Engineer: A tryptophan sits among the strands of this site, with a glutamate close by. The target is the immunity protein Imm1 from Variovorax, or possibly one domain of it.

Target sequence: MIDVTLNGELRAVASPQALRTALARFDADLPHYELWLCVPDGPSLCMLRSGPDAWLMHLRHPGDPGFTSEGDTARDGVAHYTLSNGQVDEYPLAWCIGLPRCHDAVVHFFASAGGRFDGVAWRES

Starting minibinder, 74 residues: MEELRRLAEEYARGRRPSVFEQIRVLRRILETDPDAPEELRELYEELVRYMHSGQPLRRPGGFEDFLRRLKAAA

Here is the predicted structure of the unmutated complex.
């Protein structure tokens, strides 16, 4: 069972199709968000979105330094992300990939019970 | 502990450490300093739990509070 948490609140998601529909609604309804998918005591995936910019982090287990998405390495600067604790963090724009690819990775993680999507270029942290 | 003092000085000047930065610094200290204050292990473990599940922290801002106390004691 995959736990889906949006901005610190658990969401009931029954299928990969329901998840893809939910992602479209999150993007339409929110200017930014923090989304976690979690296999308890297993892998987890975070999507951080601020406007048109989003990036991913995949952990193989709790405490893993993990993998981050690698976007356009020529992009300079940072985007600002509001986390569920109210803290605003800055992360490189170079990590950001397009929203449709983020959605594909999130749905793949859910459907595969923790798989890392090959359509994303991952950089080990 | 020198890395924490540097962060405390940066925090006092308005530079807030990211969650990734907090975890990296705490991990390094706990791996290299057997006499690290127990509070740092508790902070690290709570941050790791957050950075796996997305569940809210029990002590939001606990690392920043530690940095403030460290700066005040200097």
């Amino acid at each position: 069972m995959i736990d889906v948490t949006l901005n610190g609140e658990l969401r009931a998601v029954a299928s990969p199709q329901a998840l893809r529909t939910a992602l479209a609604r999150f993007d339409a309804d929110l200017p930014h968000y923090e989304l976690w998918l979690c296999v308890p005591d297993g892998p987890s995936l975070c999507m951080l979105r601020s406007g048109p910019d989003a990036w991913l982090m995949h952990l193989r287990h709790p405490g893993d330094p993990g993998f981050t998405s690698e976007g356009d390495t020529a992009r300079d600067g940072v985007a600002h992300y509001t986390l569920s604790n109210g803290q605003v963090d800055e992360y490189p724009l170079a990590w950001c990939i397009g929203l449709p690819r983020c959605h594909d990775a999130v749905v793949h993680f859910f459907a595969s019970a923790g798989g890392r999507f090959d359509g994303v270029a991952w950089r080990e942290s | 502990m020198e890395e924490l003092r540097r962060l405390a000085e940066e925090y006092a000047r308005g530079r807030r450490p990211s969650v990734f930065e907090q975890i990296r610094v705490l991990r390094r200290i706990l791996e290299t300093d057997p006499d690290a204050p127990e509070e740092l292990r508790e902070l690290y473990e709570e941050l790791v739990r957050y950075m796996h599940s997305g569940q809210p922290l029990r002590r939001p801002g606990g690392f920043e509070d530690f940095l403030r106390r460290l700066k005040a004691a200097a």

How do they meet?

Analyst: Binder helix 3 covers that tryptophan and glutamate, target W36 and E34, while helix 2 rests against target W55, M57, L83 and Y91. All structures and binding effects here are computed, and would take experiments to confirm. Each step is compared with the reference, the best design so far.

Engineer: Binder R27 in helix 2 hydrogen-bonds to the backbone of target G63, and binder Y50 in helix 3 lies against target E34 and hydrogen-bonds to it. What do R27P and Y50H do?

Analyst: The pair ranks worse, with no reliable bound arrangement. Proline may disturb the helix, and histidine may fall short of E34, but their effects cannot be separated.

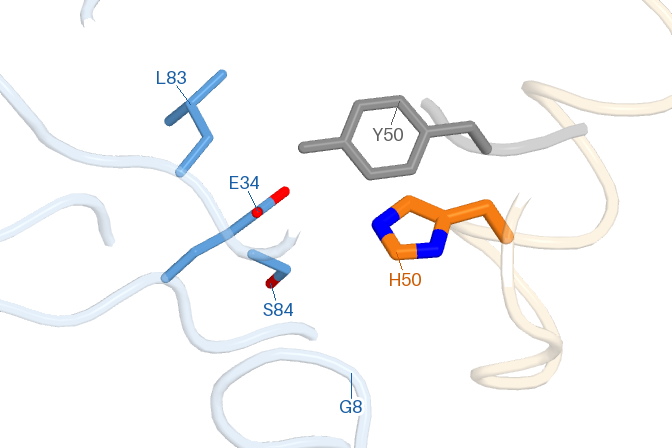
Y50H near target G8, E34, L83 and S84, with the old side chain gray, the new one orange and target residues blue. Dashes in these pictures mark polar contacts in a single prediction; the text goes by what most predictions agree on, which may be fewer bonds.

Engineer: Binder M51 in helix 3 touches target W36 and M57, and loop residue P56 meets target G8. What about M51P with P56M?

Analyst: Computed binding goes down sharply, and the binder's placement becomes uncertain. Proline probably costs both a hydrophobic contact and a helical hydrogen bond, though the loop mutation could also contribute.

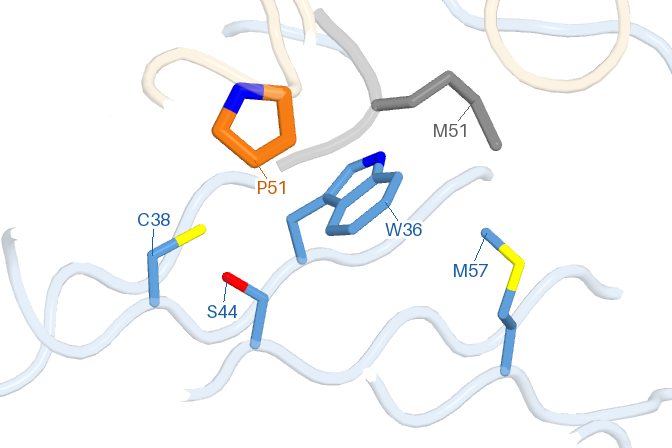
M51P beside target W36, C38, S44 and M57.

Engineer: Binder F20 in helix 2 sits against target W55, M57 and Y91. How does F20L fare?

Analyst: It ranks far better and becomes the reference. Leucine keeps target M57 and Y91 and trades W55 for W95, suggesting that a smaller, branched side chain fits this largely aromatic patch more comfortably. Elsewhere, binder R24 gains a hydrogen bond to target S125, and binder R27 exchanges its G63 bond for contact with target P65. Binder H52 loses its bonds to target G42 and S44.

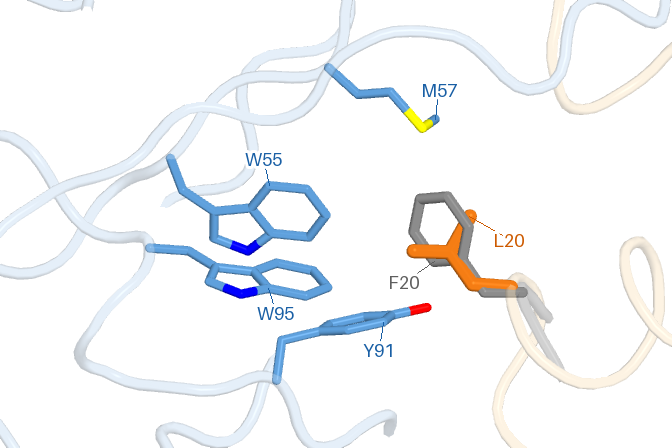
F20L among target W55, M57, Y91 and W95.

Engineer: And L20G, at that same contact with target M57, Y91 and W95?

Analyst: That is predicted to be strongly deleterious, and no dependable complex emerges. Glycine presumably leaves the patch uncovered and loosens the helix.

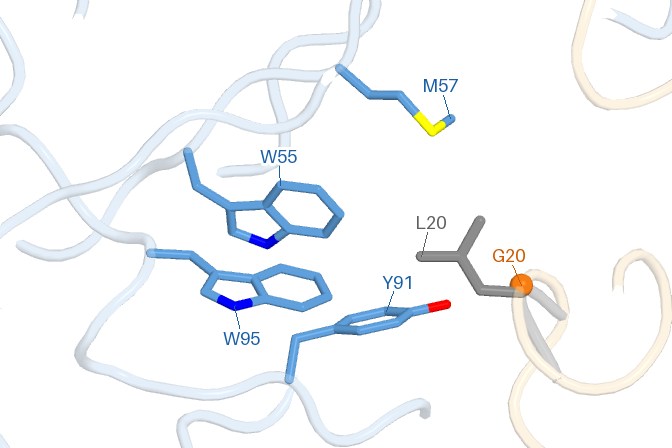
L20G overlaid on the reference pose, with target W55, M57, Y91 and W95.

Engineer: Binder R27 now leans on target P65, while loop residue G54 only grazes target T5, G8, W36 and S84. What follows from R27H with G54S?

Analyst: The variant ranks far worse, without a settled pose. Histidine may lack arginine's reach, or the loop may need a backbone shape that favors glycine.

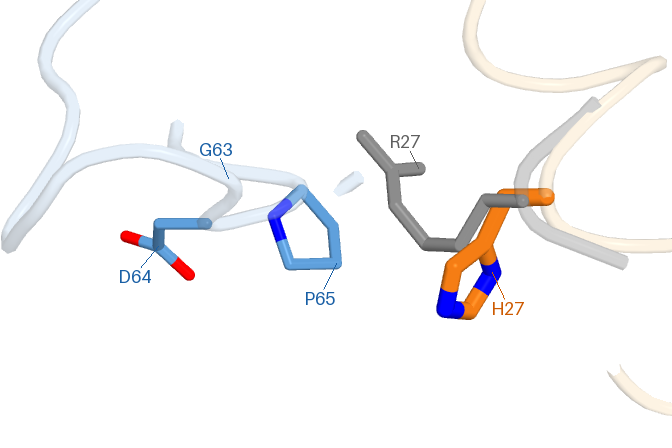
R27H overlaid on the reference pose, with target G63, D64 and P65.

Engineer: Binder H52 in helix 3 contacts target C38 and P62 and hydrogen-bonds to the V39 backbone. What does H52R do?

Analyst: Computed binding falls steeply. Yet arginine keeps target P62 and V39 and adds a bond to the G42 backbone, while its own backbone bonds to target S44. Binder R27 and G54 gain hydrogen bonds too. The contacts do not explain the loss.

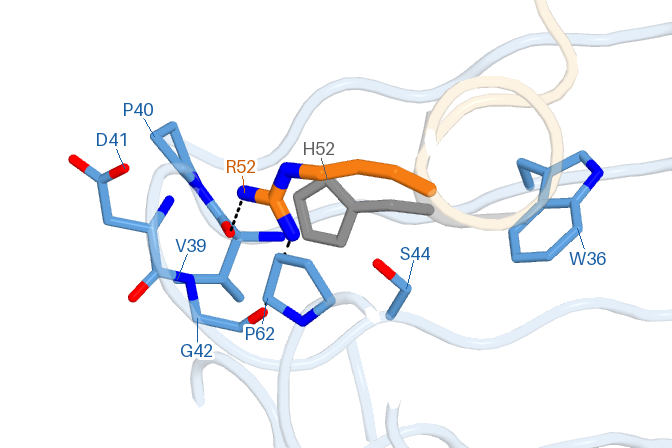
H52R with target W36, V39, P40, D41, G42, S44 and P62.

Engineer: Binder loop residue S18 touches target D89 and Y91. Its neighbor V19 in helix 2 meets target L83 and bonds through its backbone to D89. How about S18D with V19R?

Analyst: Together they are predicted to be beneficial, and both join F20L in the reference. Those contacts persist, and R19 adds a salt bridge to target E34. Binder R16 gains a salt bridge to target D89 and a bond to the V88 backbone. Binder R27 recovers target G63, while R24 releases target S125. Pairing with the target's acidic side chains plausibly helps, but neither mutation can be credited alone.

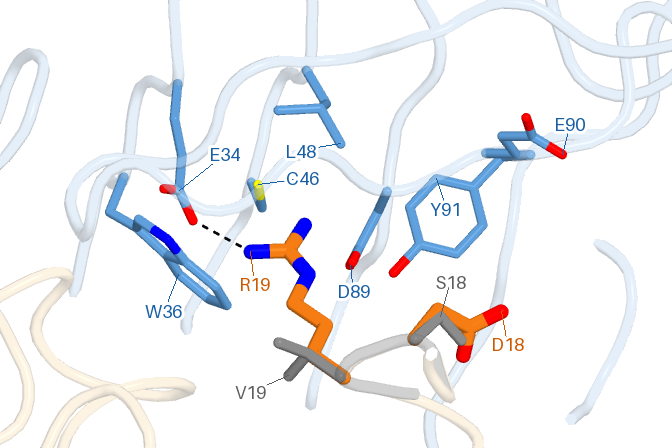
V19R and S18D with target E34, W36, C46, L48, D89, E90 and Y91.

Engineer: With binder D18 resting on target D89 and Y91, what happens on D18P?

Analyst: It ranks much worse and cannot be placed reliably. Aspartate and serine can both cap the start of a helix and proline cannot, which may matter just ahead of helix 2.

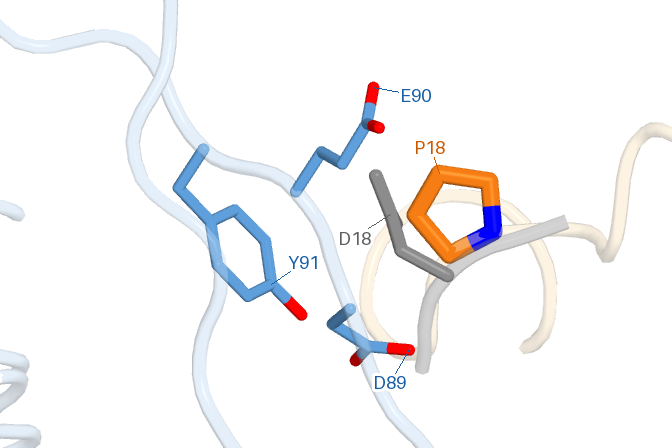
D18P overlaid on the reference pose, with target D89, E90 and Y91.

Engineer: Binder loop residue R16 has those links to target V88 and D89. What about R16L?

Analyst: It is predicted to be neutral, so R16 stays. Leucine lies against target Q87, binder Y50 picks up target S84 and N85, and binder E64 loses a hydrogen bond to Q87. The salt bridge seems dispensable, or the new contacts compensate.

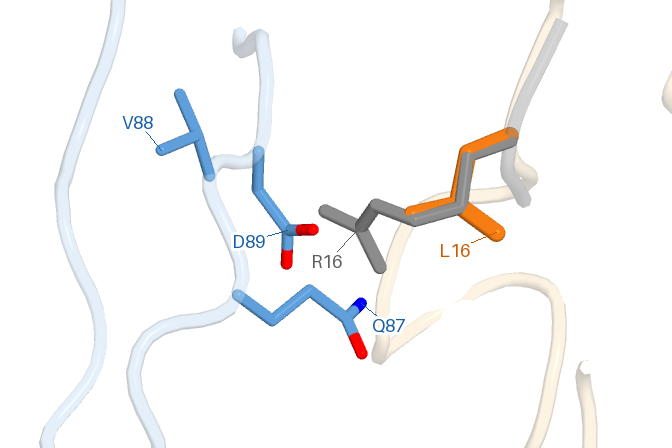
R16L beside target Q87, V88 and D89.

Engineer: Binder S53 in helix 3 bonds through its backbone to target T5, and K71 in helix 4 has no lasting target contact. What do S53T and K71R change?

Analyst: Computed binding is about level, and neither is kept. T53 makes the same bond and R71 still has no regular partner, so these conservative mutations probably leave the interface much as it is.

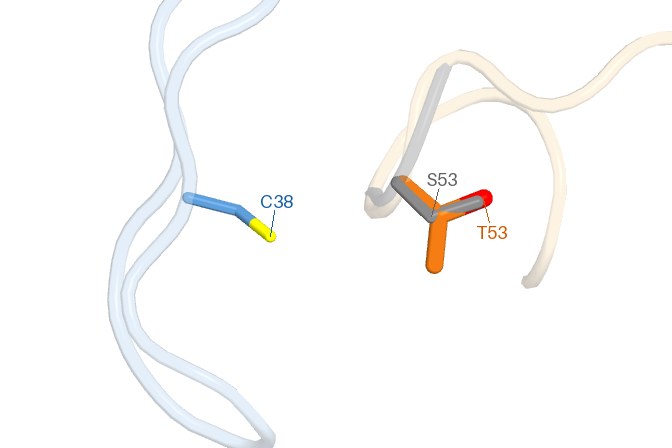
S53T near target C38.

Engineer: Suppose R16E and D18S come together, where binder R16 engages target V88 and D89, and D18 touches target D89 and Y91?

Analyst: The pair ranks far worse. S18 keeps those neighbors, but E16 holds no stable contact. Binder L20 and R24 gain hydrogen bonds, while Y50 loses its packing against target E34 and H52 its bonds to target V39 and D41. Since leucine is tolerated at 16, repulsion from target D89 is a likelier cause than the missing arginine, although D18S may share the blame.

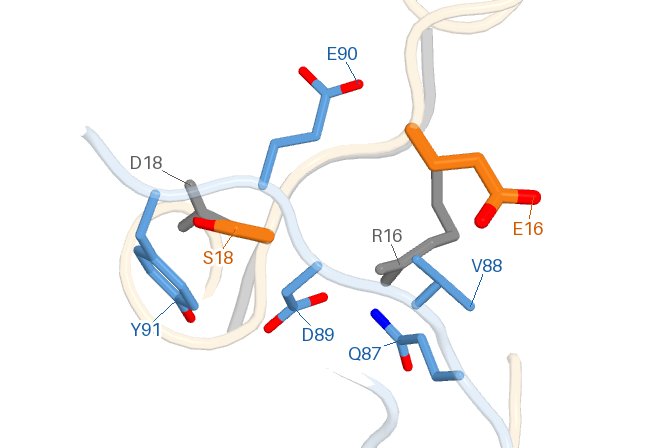
D18S and R16E with target Q87, V88, D89, E90 and Y91.

Engineer: In the reference, binder Y50 still rests on target E34 and hydrogen-bonds to it. How does Y50P compare?

Analyst: It is predicted to be highly deleterious, leaving the bound geometry unresolved. Proline removes the ring and hydroxyl and probably distorts helix 3.

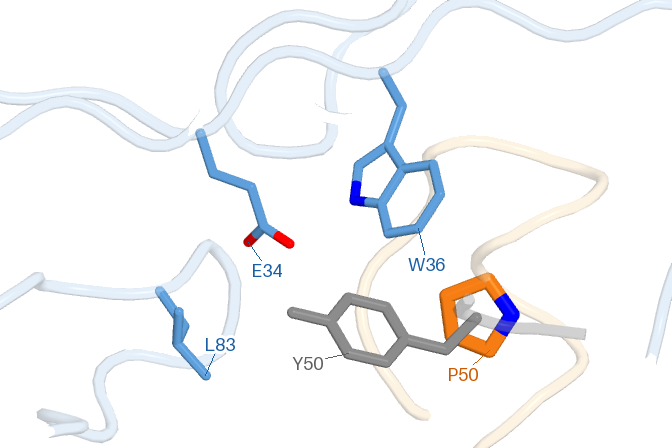
Y50P overlaid on the reference pose, with target E34, W36 and L83.

Engineer: And R16Q with Y50R, changing the binder's partners for target V88, D89 and E34?

Analyst: Computed binding drops a long way, with no trustworthy pose. A positive charge may be no substitute for tyrosine's ring beside E34, but R16Q clouds that inference.

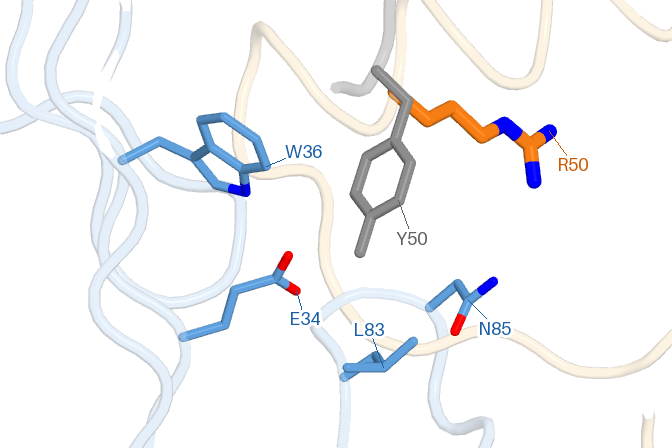
Y50R overlaid on the reference pose, with target E34, W36, L83 and N85.

Engineer: Binder H52 now nestles among target C38, D41, G42 and P62, bonding to the V39 and D41 backbones. What does H52Q give?

Analyst: A far worse ranking, and no clear docking position. Glutamine and arginine both offer hydrogen bonds and both fare badly, so histidine's compact, flat ring is probably what suits this spot.

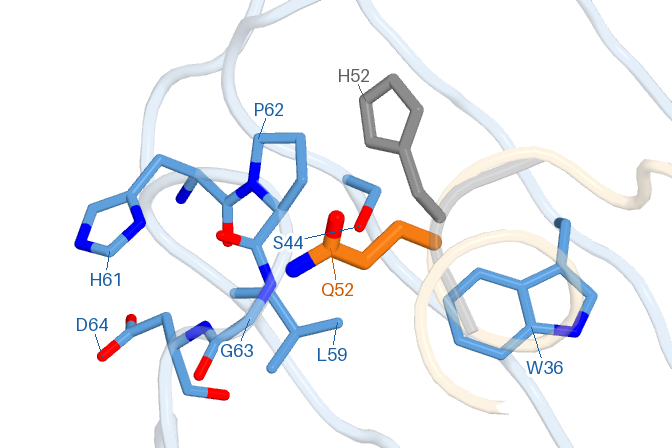
H52Q overlaid on the reference pose, with target W36, S44, L59, H61, P62, G63 and D64.

Engineer: Binder loop residue Q55 only brushes target T5, G8 and L10. What about Q55S?

Analyst: It ranks far worse. Serine makes no persistent contact, binder M51 loses target W36, and binder H52 loses its bonds to target V39 and D41. Q55 may help position helix 3 indirectly, since its own light contacts hardly explain so large an effect.

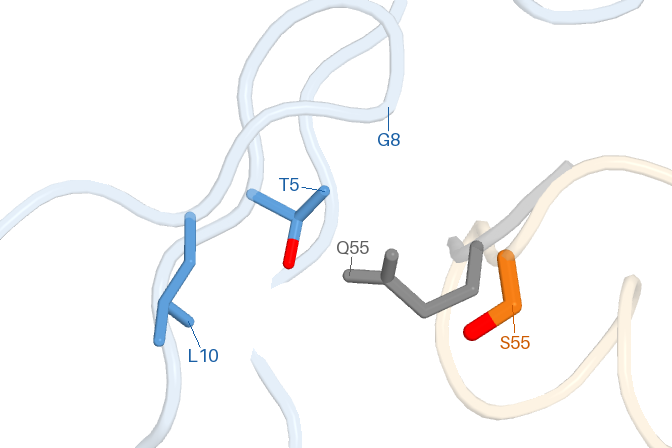
Q55S near target T5, G8 and L10.

Engineer: Binder R27 meets target G63 and P65, and Y50 meets target E34. How do R27E and Y50W fare?

Analyst: They are predicted to be strongly deleterious, and no convincing complex forms. Glutamate cannot donate a hydrogen bond to a backbone carbonyl, and tryptophan is bulkier and lacks the hydroxyl. Either could be responsible.

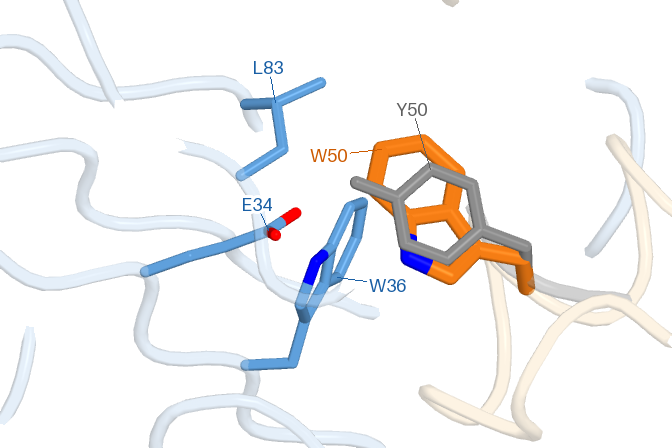
Y50W overlaid on the reference pose, with target E34, W36 and L83.

Engineer: What of Y50Q, again opposite target E34, with L57I in the binder loop that skims target N85?

Analyst: Computed binding goes down heavily. I57 still skims N85, but Q50 has no steady partner, and binder H52 loses target C38 and its bonds to V39 and D41. Losing tyrosine may unseat helix 3, though this step does not isolate it.

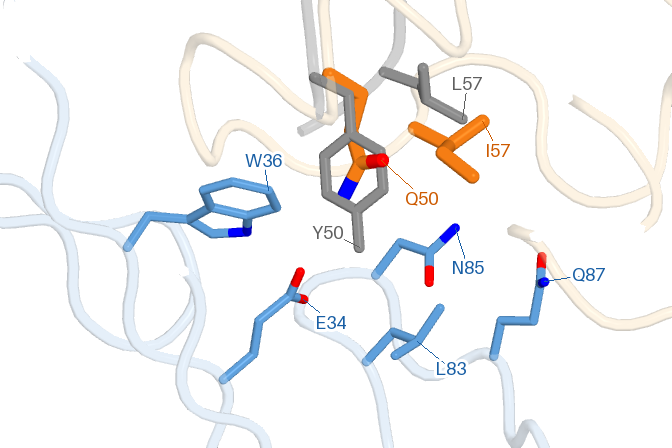
Y50Q and L57I with target E34, W36, L83, N85 and Q87.

Engineer: Which design is best overall?

Analyst: The one carrying S18D, V19R and F20L, which ranks far better than the start and has a confidently predicted interface.

Final sequence: MEELRRLAEEYARGRRPDRLEQIRVLRRILETDPDAPEELRELYEELVRYMHSGQPLRRPGGFEDFLRRLKAAA

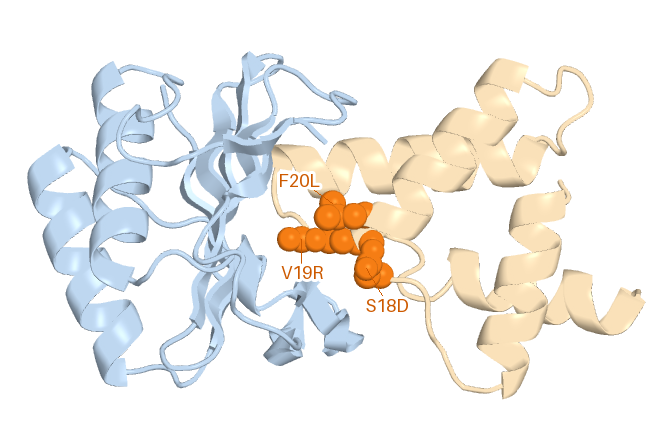
The final complex, with the target pale blue, the binder pale orange and the side chains changed by S18D, V19R and F20L as orange spheres.

Engineer: What does this target want from a binder?

Analyst: The predictions favor hydrophobic contacts bordered by polar ones. At binder position 20, leucine suits target M57, Y91 and W95 far better than phenylalanine or glycine does. Binder D18 and R19 are favored as a pair, with the arginine reaching target E34. In helix 3, they favor histidine at 52 against the target backbone around V39 and D41. Tyrosine at 50 beside target E34, methionine at 51 over target W36 and arginine at 27 near target G63 also look worth keeping, though that evidence comes mostly from paired mutations.

Binder position 16 accepts arginine or leucine, and 53 and 71 tolerate conservative changes. The predictions argue against shortening Q55 to serine, combining E16 with S18, or putting proline into the contacting helices or just ahead of helix 2.